Engineer: The target is a DUF427 domain-containing protein, and the site is a patch of strands and loops with charged, polar and aromatic side chains. The binder is an antibody Fv, numbered sequentially along each chain.

The target sequence is MGNKNSRPSAKSGGASMKSASWNGATLASSDKTEVVEGNQYFPPESLKREYLEASTTTSTCPWKGQAHYYNLKVDGKVNKDAAFYYPQPKDAAKQIKDHVAFWKGVTVK

The starting design is VH: QVQLVQSGAEVKKPGSSVKVSCKASGGIFSDYAISWVRQAPGQGLEYLGYILPYNGGARYNQKFKGRVTITADKSTSTAYMELSSLRSEDTAVYYCARDEDPYPNDINLAYWGQGTMVTVSS VL: DVVMTQSPLSLPVTLGQPASISCRSSQSLLDDFGGQWLYWFQQRPGQSPRRLIYKASNRSSGVPDRFSGSGSGTDFTLKISRVEAEDVGVYYCMQIEGITITFGQGTKLEIK

The two are predicted to dock like this:
């Protein structure tokens, strides 16, 4: 049995496990986040989708593209539009395609 | 009723630093980017950069990178702009501005502070 | 860098007459989703700037309907249908393309 969680040495210089939590729940955990504007963008496969509810809210960034949102639902509490992602990012932001950032009281460490 | 209240005028010597504050009210402080813009006497507007208070992320106009630092204190709902190595050319009114919409929307500078005059003279 | 060029730089106008201010950008401000990242601000004497128009053509809350914005891509216009004494001041366009934010050099509107 091989170690499937080993990372290439090309990640030297500070890649670390990041997690997002809110209202007692871990929403995402990954060592493969992308950092843009101080936001940790979590890969889509790292998300605990049981806590995510699609939102109809959109917004537009002139260099990242159109943002789409999730509401967070944890133990009956709702945090509206507290997660966002870019399904069709512009070229300058292509590295964060479908990655999810959290805000509005979500703890990211 | 968004309100941005800035600190008072400052007179500084060349080579020193200045730190201007901007206390924001109306809405959840951490949700909105705060921008800084300056205007030298008789001149136009010049964008300095912004901060996202919820995560402390800041972006700067490249012209000022290395001399300007923008920060925020969520506990006091206050943003700060610090400009170091002051020169006479930095004499200007410094404004903070807040967007109408929360991040990650566009920068749109809907609400402005009253301005802070910074005078750099020997 | 996106360069914003306003014309005219000085605009004397008779009360009650229309005024028109041009803003040209060195590259298109139209995004893939139809948004146009062009904004207009008014600065009355001794006051902070005030946003008049957002995304090229949308009037900000509280801005009189005599102000209108138009244009597309690289060429934009602010119009005042009937100039009033309170319209005296400097008008700036601003662009947001990518991470760069720049202002035009300003147009000073005066009553002659």
């Amino acid at each position: 049995m091989g170690n499937k969680n080993s990372r290439p040495s090309a990640k030297s210089g500070g890649a670390s496990m990041k997690s997002a939590s809110w209202n007692g729940a871990t929403l995402a955990s990954s060592d493969k986040t992308e950092v843009v504007e101080g936001n940790q963008y979590f890969p889509p496969e790292s998300l605990k989708r049981e806590y995510l509810e699609a939102s109809t809210t959109t917004s537009t960034c002139p260099w990242k593209g159109q943002a789409h949102y999730y509401n967070l639902k944890v133990d009956g509490k709702v945090n509206k539009d507290a997660a966002f992602y870019y399904p069709q990012p512009k070229d300058a932001a292509k590295q964060i395609k479908d990655h999810v950032a959290f805000w509005k009281g979500v703890t990211v460490k | 009723q968004v309100q941005l209240v800035q600190s008072g005028a400052e007179v500084k010597k060349p080579g020193s630093s200045v730190k201007v504050s901007c206390k924001a009210s109306g809405g959840i402080f951490s949700d909105y980017a705060i921008s800084w813009v300056r205007q030298a006497p008789g001149q136009g507007l010049e964008y300095l950069g912004y901060i996202l208070p919820y995560n402390g992320g800041a972006r700067y106009n490249q012209k000022f990178k290395g001399r300007v630092t923008i920060t925020a204190d969520k506990s006091t709902s206050t943003a700060y702009m610090e400009l170091s190595s002051l020169r006479s050319e930095d004499t200007a009114v410094y404004y903070c501005a807040r967007d109408e919409d929360p991040y990650p929307n566009d920068i749109n500078l809907a609400y402005w502070g009253q301005g802070t005059m910074v005078t750099v003279s020997s | 860098d996106v360069v914003m060029t306003q014309s005219p730089l000085s605009l004397p106008v008779t009360l009650g007459q229309p005024a028109s201010i041009s803003c040209r950008s060195s590259q298109s401000l139209l995004d893939d989703f139809g948004g146009q990242w062009l904004y207009w601000f008014q600065q009355r004497p001794g006051q902070s700037p005030r946003r008049l128009i957002y995304k090229a053509s949308n009037r900000s809350s509280g801005v009189p309907d005599r102000f209108s914005g138009s244009g597309s891509g690289t060429d934009f216009t602010l119009k005042i249908s009937r100039v009033e004494a309170e319209d005296v001041g400097v008008y700036y366009c601003m662009q947001i393309e990518g991470i760069t934010i720049t202002f035009g050099q300003g147009t000073k509107l005066e009553i002659k």

Analyst: Every structure and every effect on binding here is a computed estimate, presumably sensible but never measured. Each variant is compared with the reference, meaning the best design so far.

Engineer: What does heavy p.Asn105Ser do in CDR-H3?

Analyst: It is expected to make little difference. Heavy Asn105 rests against target Ser59, while the shorter serine only grazes it. That contact seems to contribute little, and the starting design remains the reference.

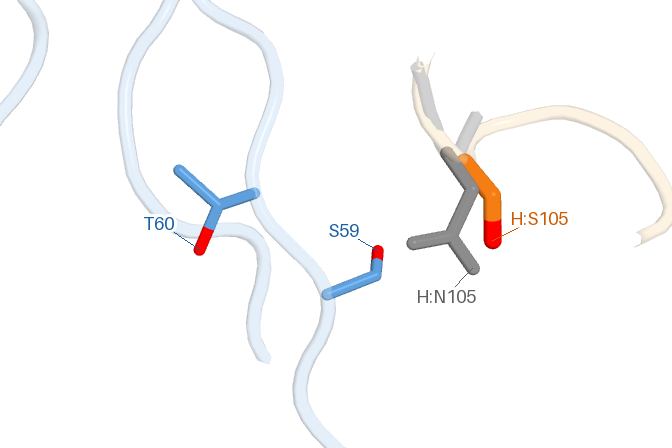
Heavy p.Asn105Ser beside target Ser59 and Thr60, with the old side chain gray, the new one orange and target residues blue. Only one of the repeated predictions is pictured each time, with dashes for its possible hydrogen bonds; the description keeps to bonds found in a majority of the models.

Engineer: And heavy p.Tyr54Val, in CDR-H2?

Analyst: That is expected to hurt, so tyrosine stays. Heavy Tyr54 hydrogen-bonds to target Asn39 and lies against target Trp103. Valine, with no hydroxyl and much less reach, makes no lasting contact. The hydrogen bond from heavy Tyr103 to target Lys64 also disappears. The position appears to need a large side chain with a polar tip.

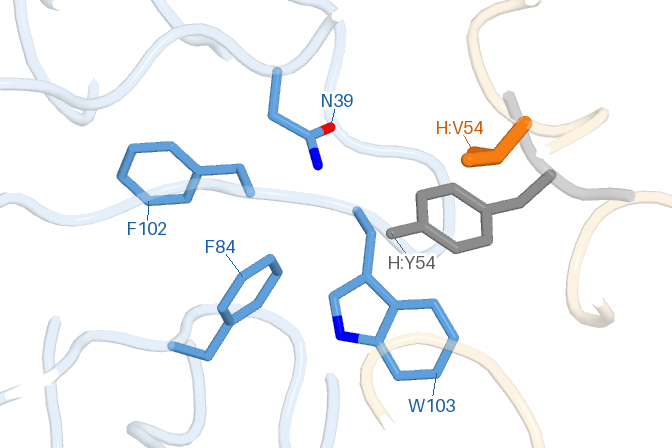
Heavy p.Tyr54Val with target Asn39, Phe84, Phe102 and Trp103.

Engineer: How about light p.Glu97Asp in CDR-L3?

Analyst: No real change is expected, and it is not kept. Light Glu97 only brushes target Lys90. Aspartate retains the charge on a shorter arm and loses that marginal contact at no apparent cost.

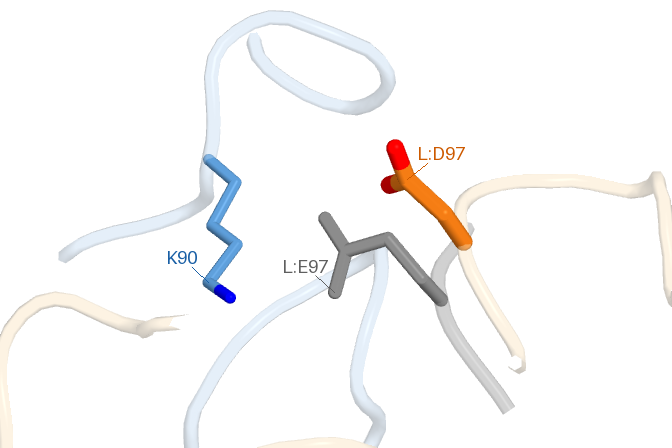
Light p.Glu97Asp with target Lys90.

Engineer: What if heavy p.Tyr54Ser and heavy p.Arg59Asn come together in CDR-H2?

Analyst: The pair is expected to hurt and is set aside. Serine gives up the tyrosine's contacts with target Asn39 and Trp103, and asparagine no longer reaches target Glu37 and Trp63, where the arginine rests. The binder shifts on the target, and heavy Tyr103 again loses its bond to target Lys64. This agrees with the valine variant, but the cost cannot be divided between the substitutions.

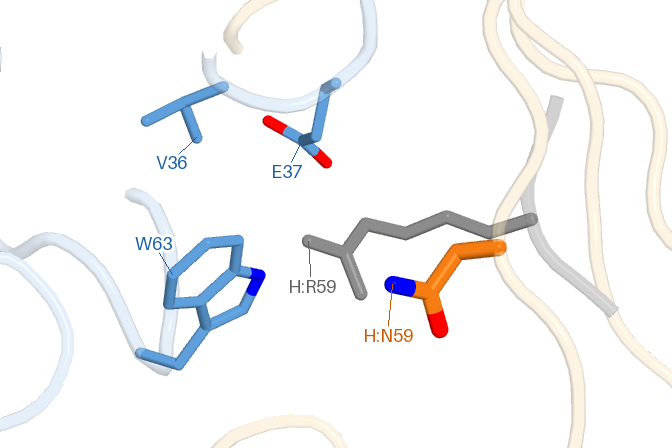
Heavy p.Arg59Asn with target Val36, Glu37 and Trp63.

Engineer: What comes of light p.Gly98Asp in CDR-L3?

Analyst: Predicted binding stays about level, so glycine remains. Light Gly98 skims target Pro62 and Trp63, whereas aspartate finds no stable partner. Heavy Arg59 also stops leaning on target Glu37, without a clear penalty.

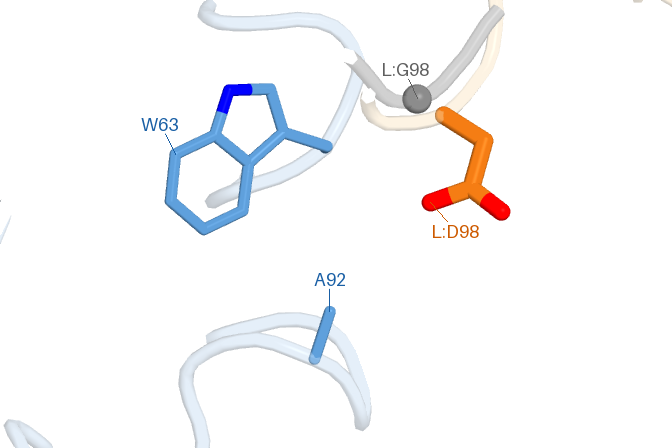
Light p.Gly98Asp with target Trp63 and Ala92.

Engineer: And next door, light p.Ile99Leu?

Analyst: It is expected to be neutral, and the reference stands. Both side chains sit against target Trp63, which suggests that the indole ring accepts either branching pattern in a hydrophobic neighbor.

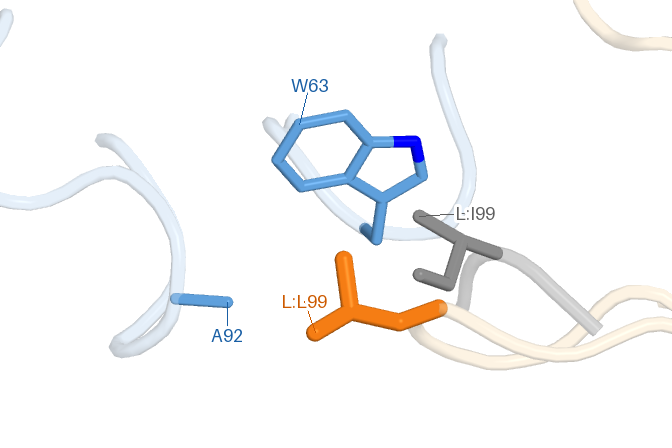
Light p.Ile99Leu with target Trp63 and Ala92.

Engineer: Suppose heavy p.Asn105Ser is combined with light p.Glu97Met.

Analyst: Together they are expected neither to help nor to hurt, and neither is adopted. The serine has no persistent contact here. Methionine lightly meets target Pro62, Trp63 and Lys90 without settling against them. The negative charge at light position 97 therefore looks dispensable.

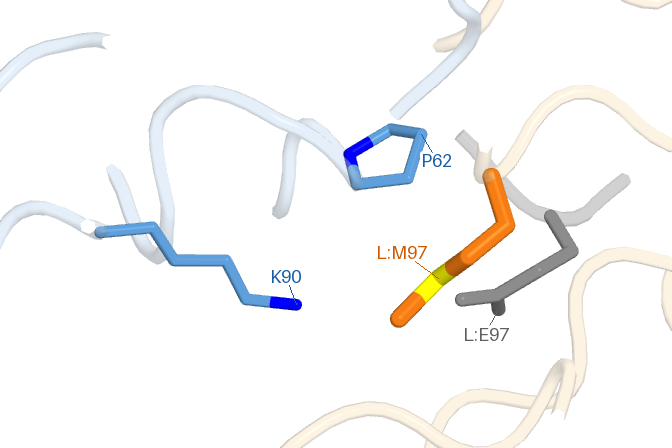
Light p.Glu97Met with target Pro62 and Lys90.

Engineer: What about heavy p.Gly57Phe in CDR-H2?

Analyst: This substitution is expected to help, and the variant becomes the reference. Glycine only just reaches target Glu37 and Gly38, whereas phenylalanine lies against both. Target Gly38 has no side chain, so its backbone plausibly offers a flat surface for the ring. The gain comes even though heavy Arg59 loses its packing against target Glu37 and Trp63, and heavy Tyr103 its bond to target Lys64. That bond is apparently not essential.

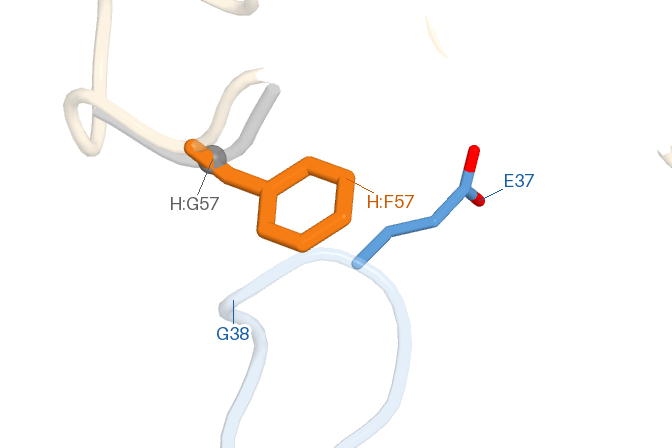
Heavy p.Gly57Phe with target Glu37 and Gly38.

Engineer: On that background, what does light p.Trp37Thr do in CDR-L1?

Analyst: It is expected to hurt, so tryptophan is retained. Light Trp37 covers target Thr60 and Pro62, while threonine scarcely reaches the proline. Light Ile96 also loses its hold on target Pro62, although light Phe33 picks up target Thr60. Aromatic faces stack well on proline, and a small side chain probably cannot replace that surface.

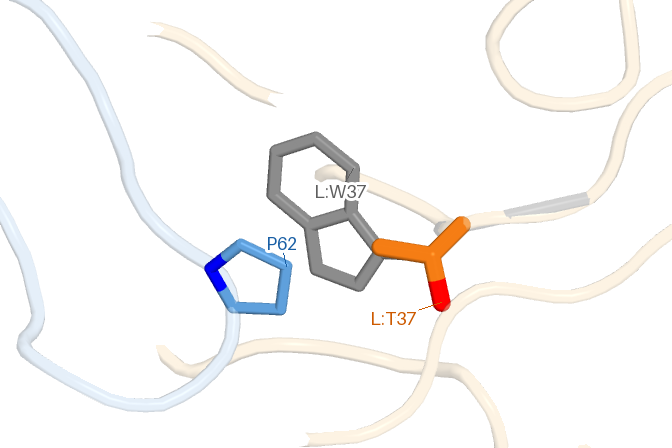
Light p.Trp37Thr with target Pro62, the old binder superimposed on the new pose.

Engineer: How does heavy p.Asn105Ser fare with light p.Gly35Asn in CDR-L1?

Analyst: The combination is expected to help, and both substitutions enter the reference. Heavy Ser105 trades the asparagine's closer fit against target Ser59 for glancing contact with target Ser59 and Thr60. Light Asn35 just reaches target Thr60, where glycine has no regular contact. Such faint contacts do not explain the gain. The serine's earlier neutrality points toward light Asn35, but the background differs and no variant isolates the asparagine.

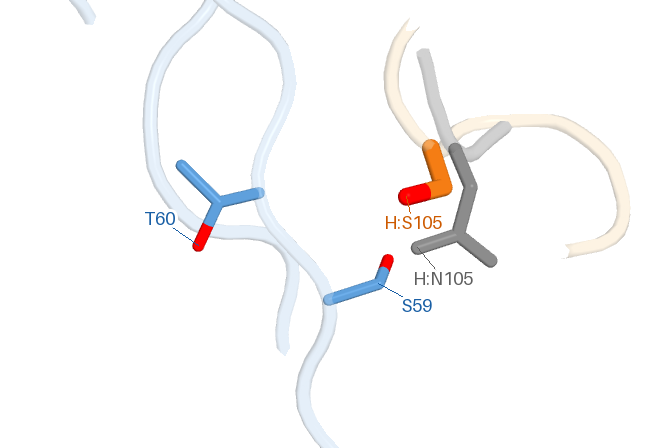
Heavy p.Asn105Ser with target Ser59 and Thr60.

Engineer: What about light p.Gly98Glu?

Analyst: Expected binding hardly moves, and glycine stays. Either residue merely grazes target Trp63. As with aspartate, an acid here seems tolerated but finds nothing useful to do.

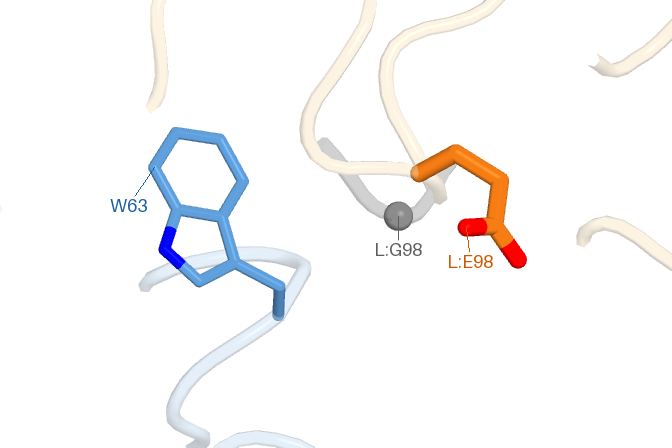
Light p.Gly98Glu with target Trp63.

Engineer: And heavy p.Phe57Asn in CDR-H2 with heavy p.Tyr103Phe in CDR-H3?

Analyst: These are expected to hurt a great deal, and the reference holds. In the reference, heavy Tyr103 hydrogen-bonds to target Glu37 and Asn39. Phenylalanine preserves the ring's contact with target Glu37 and Phe84 but lacks the hydroxyl for those bonds. Heavy Asn57 still lies against target Glu37 and Gly38 and adds a bond to the glutamate's backbone. Elsewhere, heavy Arg59 loses the salt bridge it now makes with target Glu37, while light Phe33 gains contact with target Gly65. A weakened polar network around the glutamate is a likely cause, though removing the ring at heavy position 57 may share the blame.

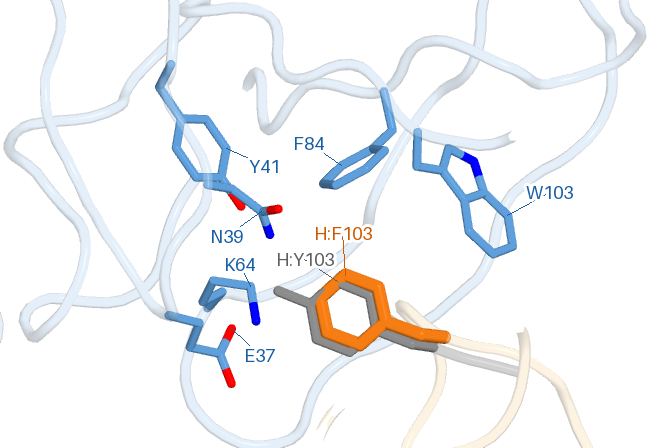
Heavy p.Tyr103Phe with target Glu37, Asn39, Tyr41, Lys64, Phe84 and Trp103.

Engineer: What happens with heavy p.Asn55Trp in CDR-H2?

Analyst: The change is expected to hurt and is dropped. Heavy Asn55 hydrogen-bonds to target Asn39 and the backbone of target Glu37. Tryptophan keeps a bond to Asn39 and spreads over target Gly38, Asn39 and Trp103, and heavy Tyr54 gains a bond to the backbone of target Lys104. However, the Glu37 backbone bond goes, as does the bond from heavy Tyr103 to target Asn39. Well-placed polar groups seem to matter more here than added surface.

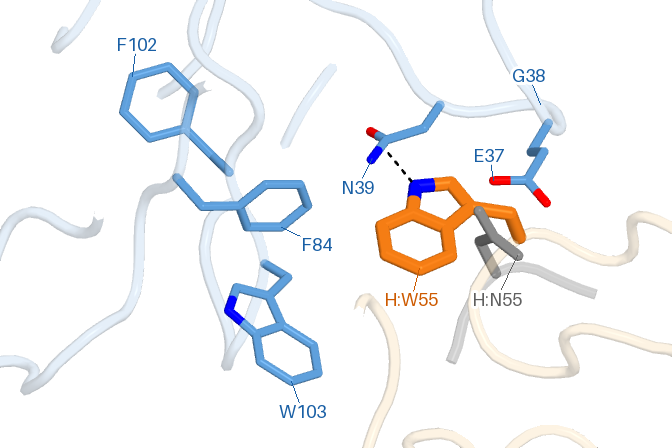
Heavy p.Asn55Trp with target Glu37, Gly38, Asn39 and Trp103.

Engineer: How about light p.Ile96Asn in CDR-L3?

Analyst: It is expected to help, making this variant the reference. Isoleucine presses against target Pro62, while asparagine only brushes it. Meanwhile, the backbone of heavy Pro104 gains a hydrogen bond to target Ser59. Perhaps the substitution lets CDR-H3 settle differently, since the local contact alone does not account for the improvement.

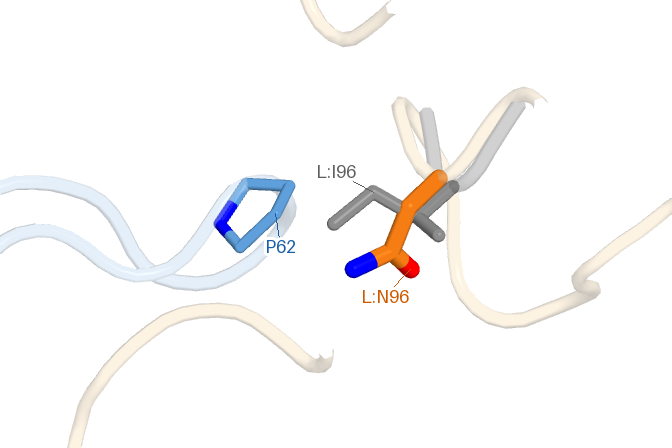
Light p.Ile96Asn with target Pro62.

Engineer: And heavy p.Tyr50Phe in CDR-H2 together with light p.Trp37Leu?

Analyst: That pairing is expected to hurt severely, so neither is carried forward. Without the hydroxyl, heavy position 50 loses its hydrogen bond to target Glu37 and has no lasting contact. Light Leu37 still meets target Pro62 but leaves Thr60. Other losses include heavy Leu52 against target Glu37, the heavy Pro104 bond to target Ser59, and light Asp31 against target Lys90. Light Asp32 takes up that lysine and light Phe33 meets target Gly65 and Gln66, evidently without compensating. Both substitutions plausibly contribute, but their shares are unknown.

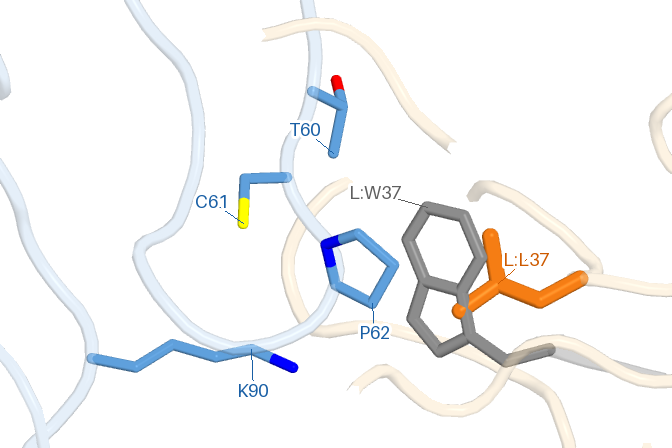
Light p.Trp37Leu with target Thr60, Cys61, Pro62 and Lys90.

Engineer: Which design comes out best overall?

Analyst: The one carrying heavy p.Gly57Phe, heavy p.Asn105Ser, light p.Gly35Asn and light p.Ile96Asn. It is predicted to be far better than the start, and its interface is modelled with confidence.

Its sequence is VH: QVQLVQSGAEVKKPGSSVKVSCKASGGIFSDYAISWVRQAPGQGLEYLGYILPYNGFARYNQKFKGRVTITADKSTSTAYMELSSLRSEDTAVYYCARDEDPYPSDINLAYWGQGTMVTVSS VL: DVVMTQSPLSLPVTLGQPASISCRSSQSLLDDFGNQWLYWFQQRPGQSPRRLIYKASNRSSGVPDRFSGSGSGTDFTLKISRVEAEDVGVYYCMQNEGITITFGQGTKLEIK

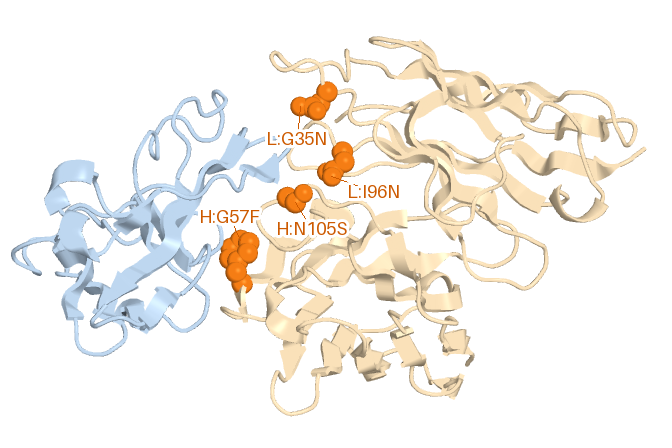
The whole final complex, with the target pale blue, the binder pale orange and side chains that differ from the start as orange spheres.

Engineer: So what does this target want from a binder?

Analyst: The predictions favor a polar network around target Glu37 and Asn39, supplied by heavy Tyr50, Tyr54, Asn55 and Tyr103, with a salt bridge from heavy Arg59. They also favor broad rings on the target's loops: heavy Phe57 over target Glu37 and Gly38, heavy Tyr54 against target Trp103, and light Trp37 across target Thr60 and Pro62.

In the final model, heavy Pro104 and Asp106 make backbone hydrogen bonds with target Ser59 and Thr60, heavy Asp31 pairs with target Lys104, and light Asp31 with target Lys90, though no variant changes these residues. Asparagine is preferred over isoleucine at light position 96, and light Asn35 with heavy Ser105 is favored as a pair. Light position 99 accepts isoleucine or leucine against target Trp63, and light positions 97 and 98 appear tolerant.

The predictions argue against shrinking heavy Tyr54 or light Trp37 and against putting tryptophan at heavy position 55. On the evidence of paired substitutions, they also disfavor removing the tyrosine hydroxyls that face target Glu37.